User: The target is a bacterial DUF2958 domain-containing protein: MIPDSCIKIKTNKFPILAGEEEALVNENMYGKALCLYLQENLPTKGIEVPFYCCEDWGWWLEVKDKDFAMGLCVYSDPDADGNPTSYAIMPSIHNAKKWSWSKFRKIDVSENVLSIMDKASNILEDDSEIDEVTRHRDFPY

The starting design is a 72-residue minibinder: SIRDEIKEQVEALRQKHRKNAREYRKILNAFKAAGGEDEARLIAELDARFAPIFNAFRREIRALEKALRENQ

Computed backbone of the complex, before any changes:
């Protein structure tokens, strides 16, 4: 695992959106509002978000930082009333080494991954409506 | 094993879904950027084209997840 690559937040800012329940692949896998927020704000840090989509486990965002691309995996943790007040954001790349067909060997991408995660956490930390932002080595909980 | 084969199919289906979602978004953004009086009609036609594709993903991924539970 890449150290401190995962983000956990607590906030009421990202509720279930109209139409979201009907669009889910599996029930209670929320995250559309957070995906929209990141899609709107990550470009202010030079990170493109060409698309996002719902999957069976949560929400996927495609992100690009110049020539480097990866996914952000959004997981919700609803409270006792079913409201998604806690989220985890994980990079799609779990290991520091990634196979490169152009170089025909594994390369270290940890700086590219952490640069994106640092910018994402800074956006979230700068938002006064987000109560907690913490960093973790792997999936918190 | 049977479980490993099902897991490979799950991952392949997720990759296919991402490709379809990417294509949908690219076309949608192009319609919005162009604007024009036909924008709403073009988006409705795009939605009609992709709805069965996304509904198929939902059905197929749920079937594979059920197969995983049944082959524990």
């Amino acid at each position: 695992m890449i150290p401190d690559s995962c983000i956990k937040i607590k906030t009421n800012k990202f509720p279930i959106l109209a139409g979201e329940e009907e669009a889910l692949v599996n029930e209670n896998m929320y995250g559309k509002a957070l995906c929209l927020y990141l899609q709107e704000n990550l470009p202010t840090k030079g990170i493109e978000v060409p698309f996002y989509c719902c999957e069976d486990w949560g929400w996927w965002l495609e992100v690009k930082d110049k020539d480097f691309a990866m996914g952000l995996c959004v997981y919700s943790d609803p409270d006792a009333d079913g409201n998604p007040t806690s989220y985890a954001i994980m990079p799609s790349i779990h290991n520091a080494k990634k196979w490169s067909w152009s170089k025909f060997r594994k390369i270290d991408v940890s700086e590219n991954v952490l640069s994106i995660m640092d910018k994402a956490s800074n956006i979230l930390e700068d938002d006064s409506e987000i109560d907690e932002v913490t960093r973790h080595r792997d999936f918190p909980y | 094993s049977i479980r490993d084969e099902i897991k490979e199919q799950v991952e392949a289906l997720r990759q296919k879904h991402r490709k379809n979602a990417r294509e949908y978004r690219k076309i949608l953004n192009a319609f919005k950027a162009a604007g024009g009086e036909d924008e709403a009609r073009l988006i409705a036609e795009l939605d009609a084209r992709f709805a069965p594709i996304f509904n198929a993903f939902r059905r197929e991924i749920r079937a594979l997840e059920k197969a995983l539970r049944e082959n524990q």

How does it sit on the target?

Model: Binder helix 1 lies across the target's strand residues C53, C54, W60 and E62, along with F51 and the loop running from E55 to W57. Helix 2 meets target D56 and the stretch from A23 to N26. All structures and outcomes here are computational predictions, not experimental measurements. Each variant is compared with the incumbent, the best design so far.

User: Binder R22 rests on target F51 and forms a salt bridge with target E62. What does R22K do?

Model: The calculation strongly disfavors it and finds no reliable pose. Lysine keeps the charge, so arginine's reach or flat guanidinium group may matter.

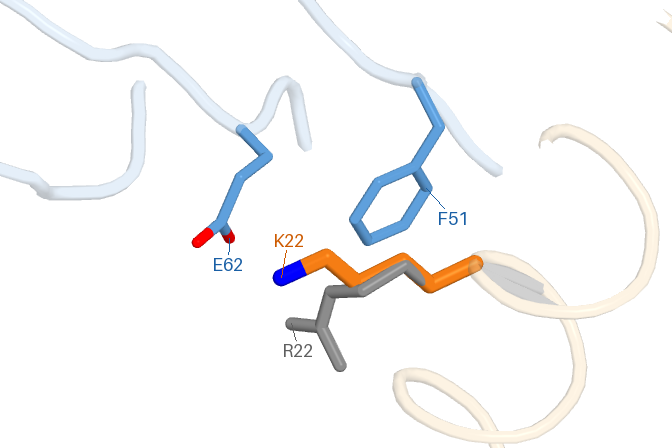
R22K overlaid on the incumbent's pose near target F51 and E62, with the old side chain gray, the new one orange and target residues blue. Only one of the repeated predictions is pictured each time, with dashes for its possible hydrogen bonds; some don't hold up in repeat predictions, and the text doesn't count them.

User: What about R58K+R62K? Binder R58 touches target V25 and hydrogen-bonds to the backbone of A23 and L24, while binder R62 bonds to V25's backbone.

Model: This variant is strongly favored and becomes the incumbent. K58 keeps the A23 bond and V25 contact but loses the L24 bond; K62 keeps its bond and now also packs against V25. Slimmer side chains may fit this loop better, though the pair alone cannot apportion credit.

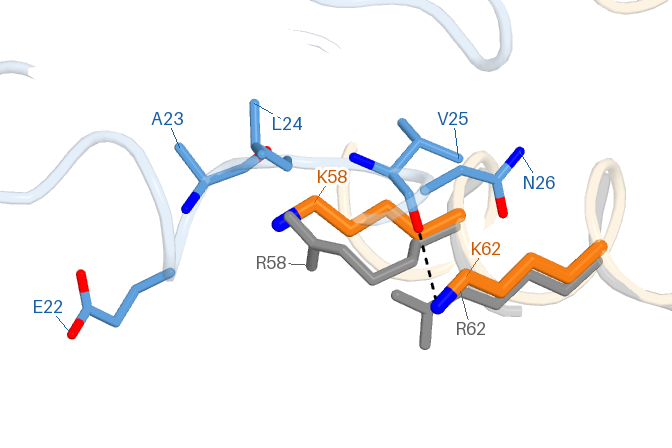
R58K+R62K beside target residues E22 through N26.

User: Binder K58 now meets target A23 and V25, and binder I61 lies against target D56. How does K58R+I61L fare?

Model: It is heavily disfavored, with no dependable placement. The bulkier arginine, leucine's different branching, or both could disturb the seating of helix 2.

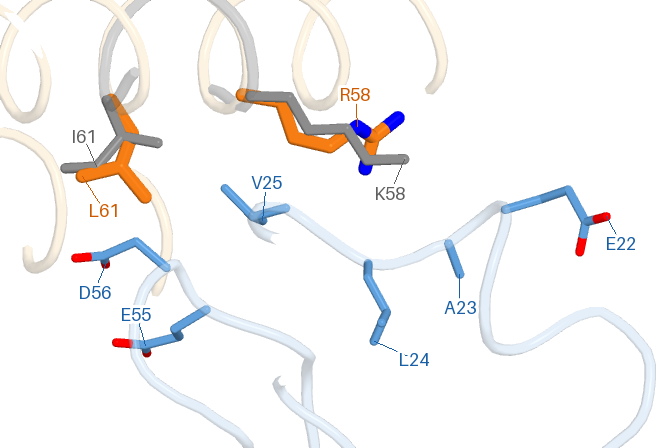
K58R+I61L overlaid on the incumbent's pose near target A23, V25 and D56.

User: And A21L+K62V? Binder A21 sits on target F51 and C53, and K62 contacts target V25.

Model: The calculation disfavors the pair by a wide margin, leaving the pose uncertain. Leucine may crowd a tight spot, and valine's side chain cannot donate lysine's hydrogen bond; either could be responsible.

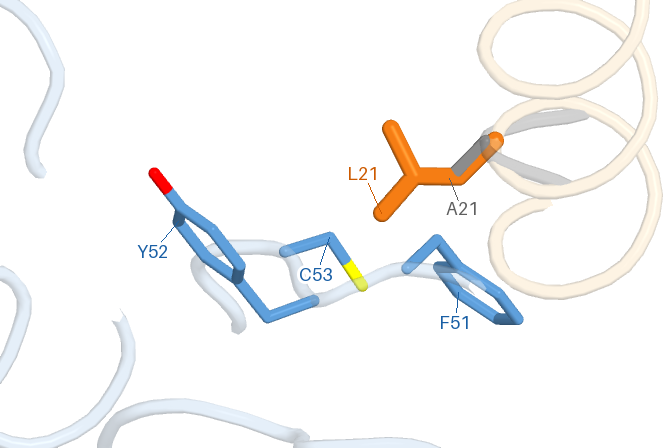
A21L overlaid on the incumbent's pose near target F51, Y52 and C53.

User: Binder E65 hydrogen-bonds to target N26 and touches the likewise negative D56. What happens with E65Q?

Model: It is disfavored. Q65 hydrogen-bonds to both N26 and D56 and still packs against D56, without the charge repulsion. These contacts do not explain the result.

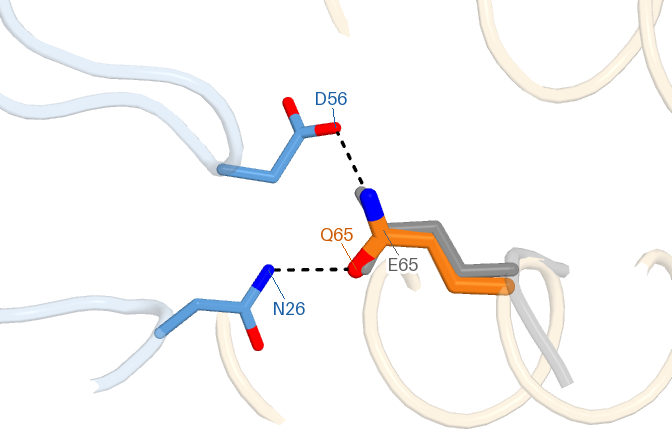
E65Q beside target N26 and D56.

User: What if R22S puts a small polar residue where arginine meets target F51 and E62?

Model: That swap is strongly disfavored, and no clear binding mode emerges. Serine is probably too short to cover F51, and it cannot form a salt bridge.

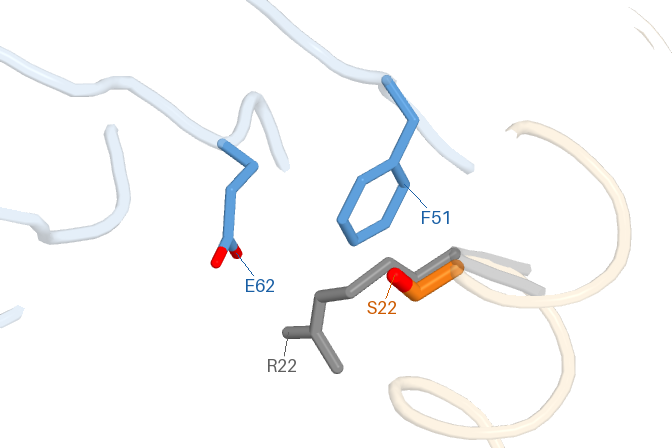
R22S overlaid on the incumbent's pose near target F51 and E62.

User: How about A21I, at the alanine touching target F51 and C53?

Model: The calculation heavily disfavors it and cannot place the binder with confidence. Helix 1 likely approaches the target too closely here for a larger, branched side chain.

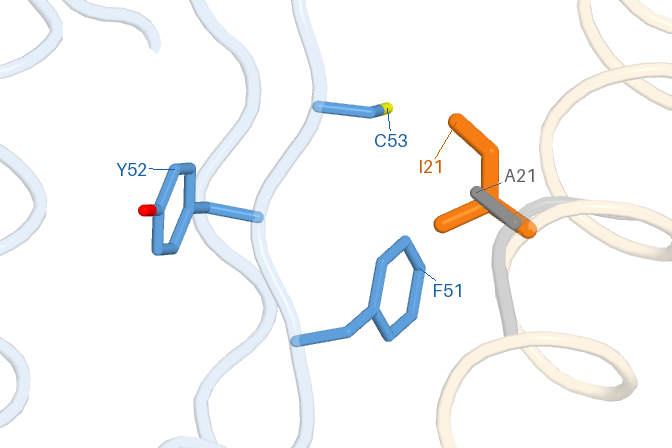
A21I overlaid on the incumbent's pose near target F51, Y52 and C53.

User: Binder F57 and K62 both lean on target V25, with K62 also bonding to its backbone. What does F57R+K62I give?

Model: A strongly disfavored variant whose pose is unreliable. Losing the aromatic ring, the hydrogen bond donor, or both may loosen the predicted hold around V25.

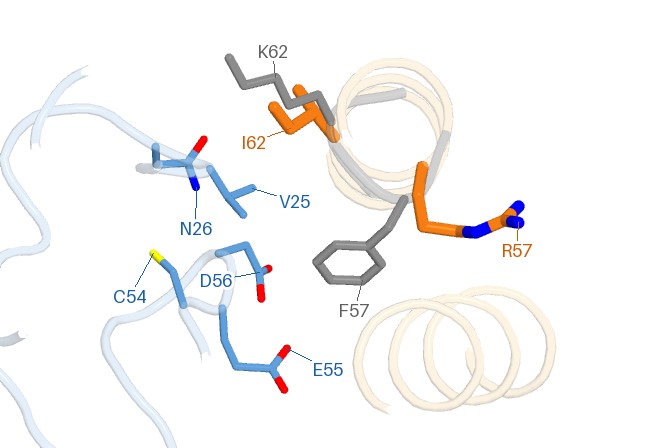
F57R+K62I near target V25, N26, E55 and D56.

User: And H17F+R22V? Binder H17 bonds to the backbone of target C54 and touches E55, while R22 engages target F51 and E62.

Model: Together they are sharply disfavored, with no settled placement. Neither new side chain can make its predecessor's polar interaction, but the effect of H17F cannot be separated out.

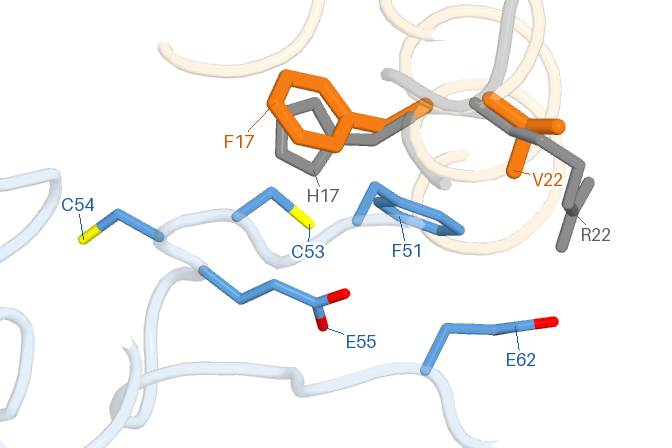
H17F+R22V overlaid on the incumbent's pose near target F51, C54, E55 and E62.

User: Binder R14 pairs with target D56 and lies against W57. How does R14T compare?

Model: It is disfavored by a large margin and yields no trustworthy pose. Threonine lacks the charge for D56 and probably the length for W57.

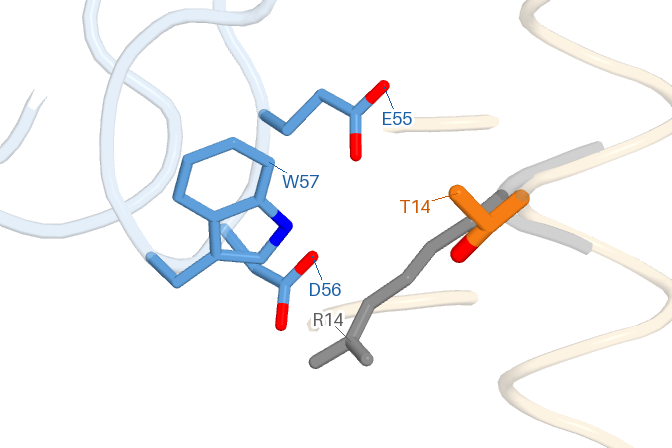
R14T overlaid on the incumbent's pose near target E55, D56 and W57.

User: What about K58R alone, at the lysine contacting target A23 and V25?

Model: The calculation strongly disfavors it. R58 retains both contacts, but binder K62 no longer packs against V25, so arginine may shift how the helix meets the loop. This isolates a preference for lysine at 58, at least alongside K62.

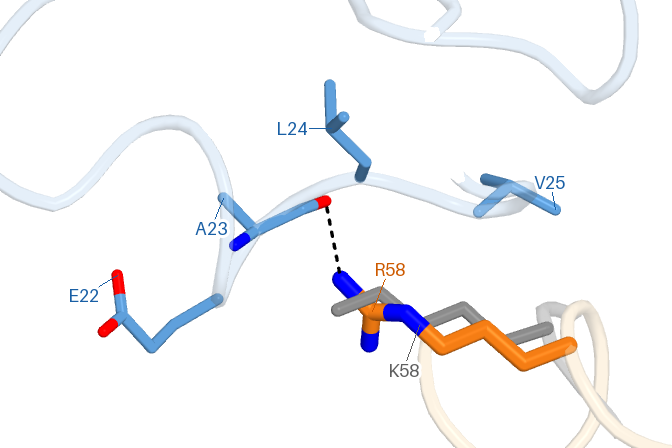
K58R beside target E22, A23, L24 and V25.

User: R14K changes the arginine on target D56 and W57 to lysine. How does that come out?

Model: Heavily disfavored, with the placement in doubt. Taken with R14T, this suggests that the site needs arginine's shape and hydrogen bonding, beyond a positive charge.

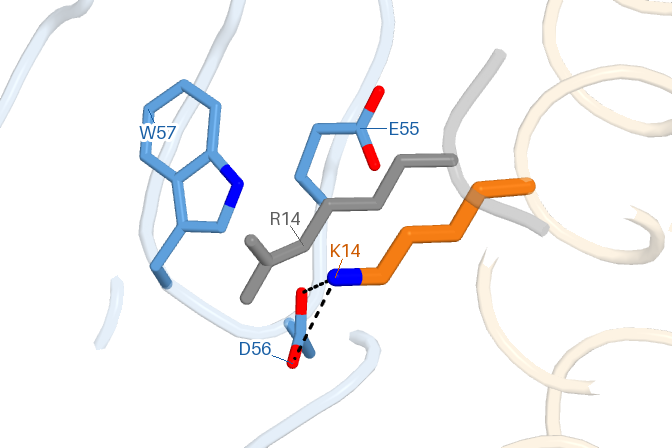
R14K near target E55, D56 and W57.

User: And F57D, replacing the ring that rests on target V25?

Model: Aspartate is strongly disfavored and gives no convincing pose. It likely sacrifices nonpolar packing while bringing negative charge near target E55 and D56.

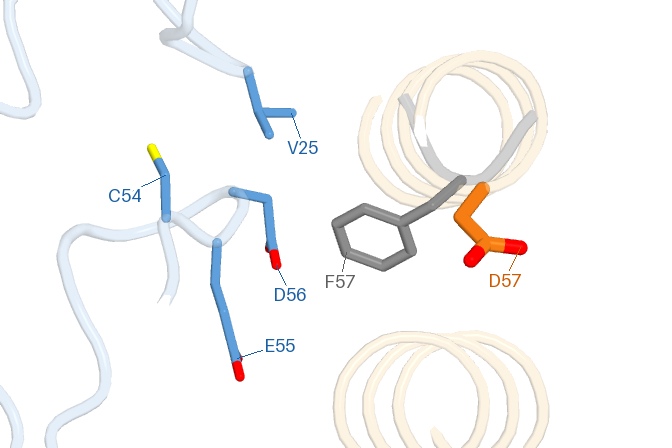
F57D overlaid on the incumbent's pose near target V25, E55 and D56.

User: Binder R18 packs against target E55 and W60 and forms a salt bridge with E55. What does R18K do?

Model: The calculation sharply disfavors it, and the binding mode is unresolved. Lysine may be unable to pair with the acid and cover the tryptophan at once.

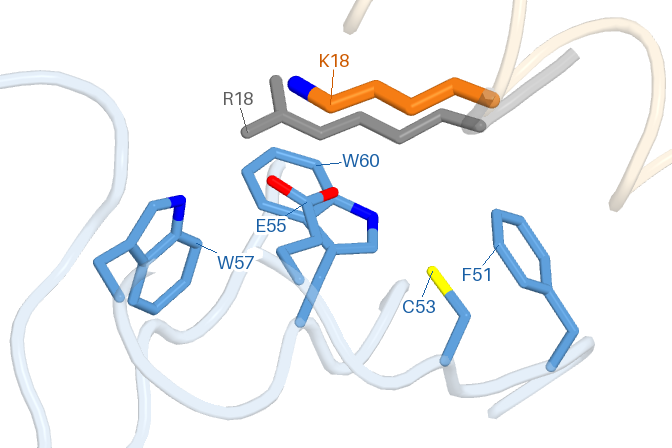
R18K overlaid on the incumbent's pose near target E55 and W60.

User: What about R22L, a nonpolar swap for the arginine on target F51 and E62?

Model: It is strongly disfavored, without a reliable pose. Leucine could in principle pack against F51 but cannot pair with E62. Together with lysine and serine, it suggests that arginine is unusually suited to doing both.

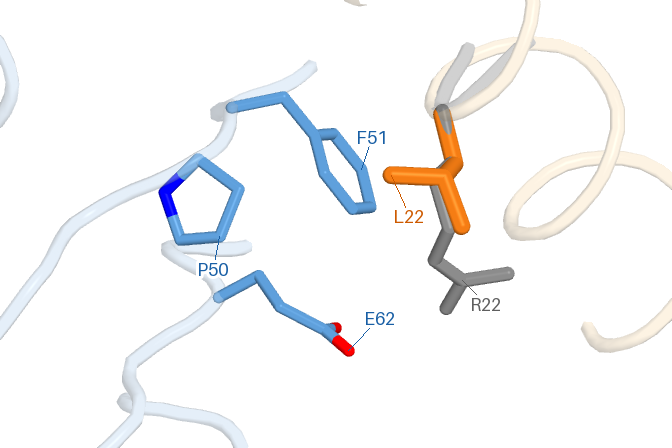
R22L overlaid on the incumbent's pose near target P50, F51 and E62.

User: How does R18L+A21L fare? R18 meets target E55 and W60, and A21 meets target F51 and C53.

Model: This combination is heavily disfavored and cannot be placed reliably. A lost salt bridge and crowding at binder position 21 are both plausible causes.

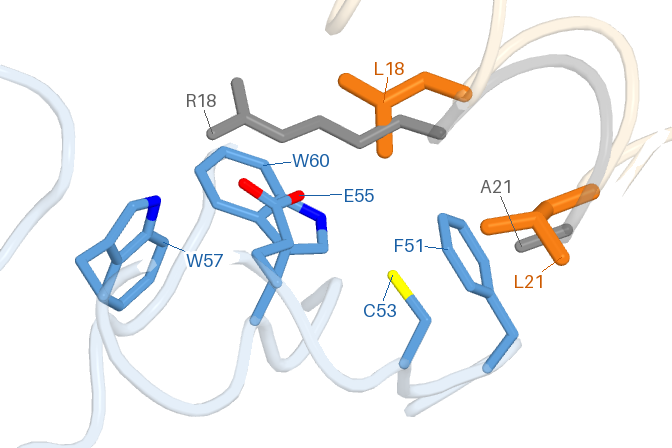
R18L+A21L overlaid on the incumbent's pose near target F51, C53, E55 and W60.

User: Binder V10 has no consistent contact with the target. What happens with V10M?

Model: The calculation favors it, so it joins the two lysines in the incumbent. M10 only grazes target D56, while binder R14 gains packing against target E55. Methionine may help indirectly by positioning R14, one helical turn away.

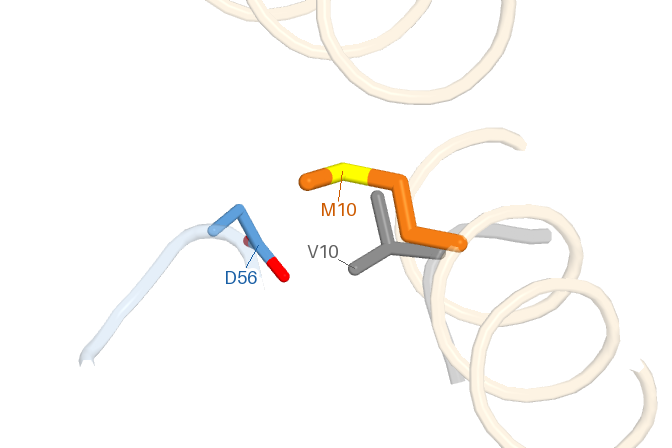
V10M beside target D56.

User: Binder R25 lies against target F51. What about R25A?

Model: Alanine is favored and is carried forward. A25 still contacts F51, so a methyl group seems sufficient. Arginine has no salt bridge with the target here, and removing it may spare the cost of confining a long, charged chain.

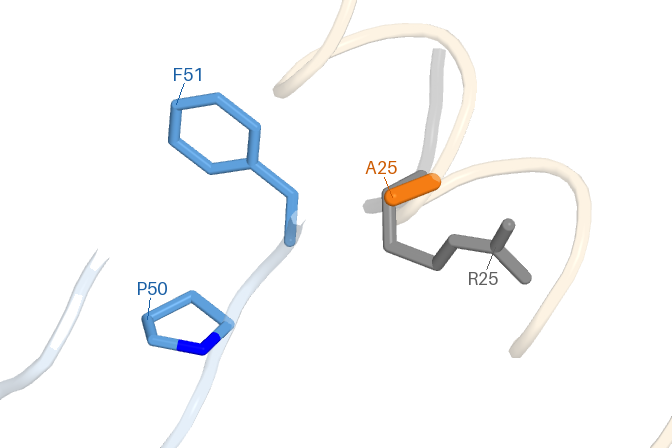
R25A beside target P50 and F51.

User: Which design is best overall?

Model: The one carrying V10M+R25A+R58K+R62K. It is strongly favored over the start, and its interface is predicted with confidence. Its sequence is: SIRDEIKEQMEALRQKHRKNAREYAKILNAFKAAGGEDEARLIAELDARFAPIFNAFKREIKALEKALRENQ

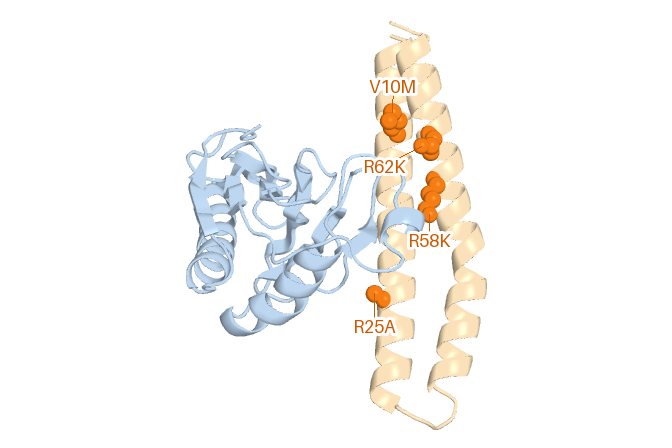
The whole final complex, with the target pale blue, the binder pale orange and side chains that differ from the start as orange spheres.

User: What does this target want from a binder?

Model: On helix 1, the predictions favor arginine where a target acid adjoins an aromatic ring: R14 at D56 and W57, R18 at E55 and W60, and R22 at E62 and F51. They favor alanine at binder positions 21 and 25 against target F51, and methionine over valine at 10. Binder H17 bonds to the target's C54 backbone, though it is never varied alone.

On helix 2, they favor aromatic F57 and lysines at 58 and 62 around target V25, with firmer evidence for K58 than K62. Binder I61 covers target D56, and E65 is preferred to glutamine beside target N26.

The swaps to avoid, by these predictions, are replacing any of the three salt-bridging arginines, even with lysine, adding bulk at 21, putting aspartate at 57, and restoring arginine at 58.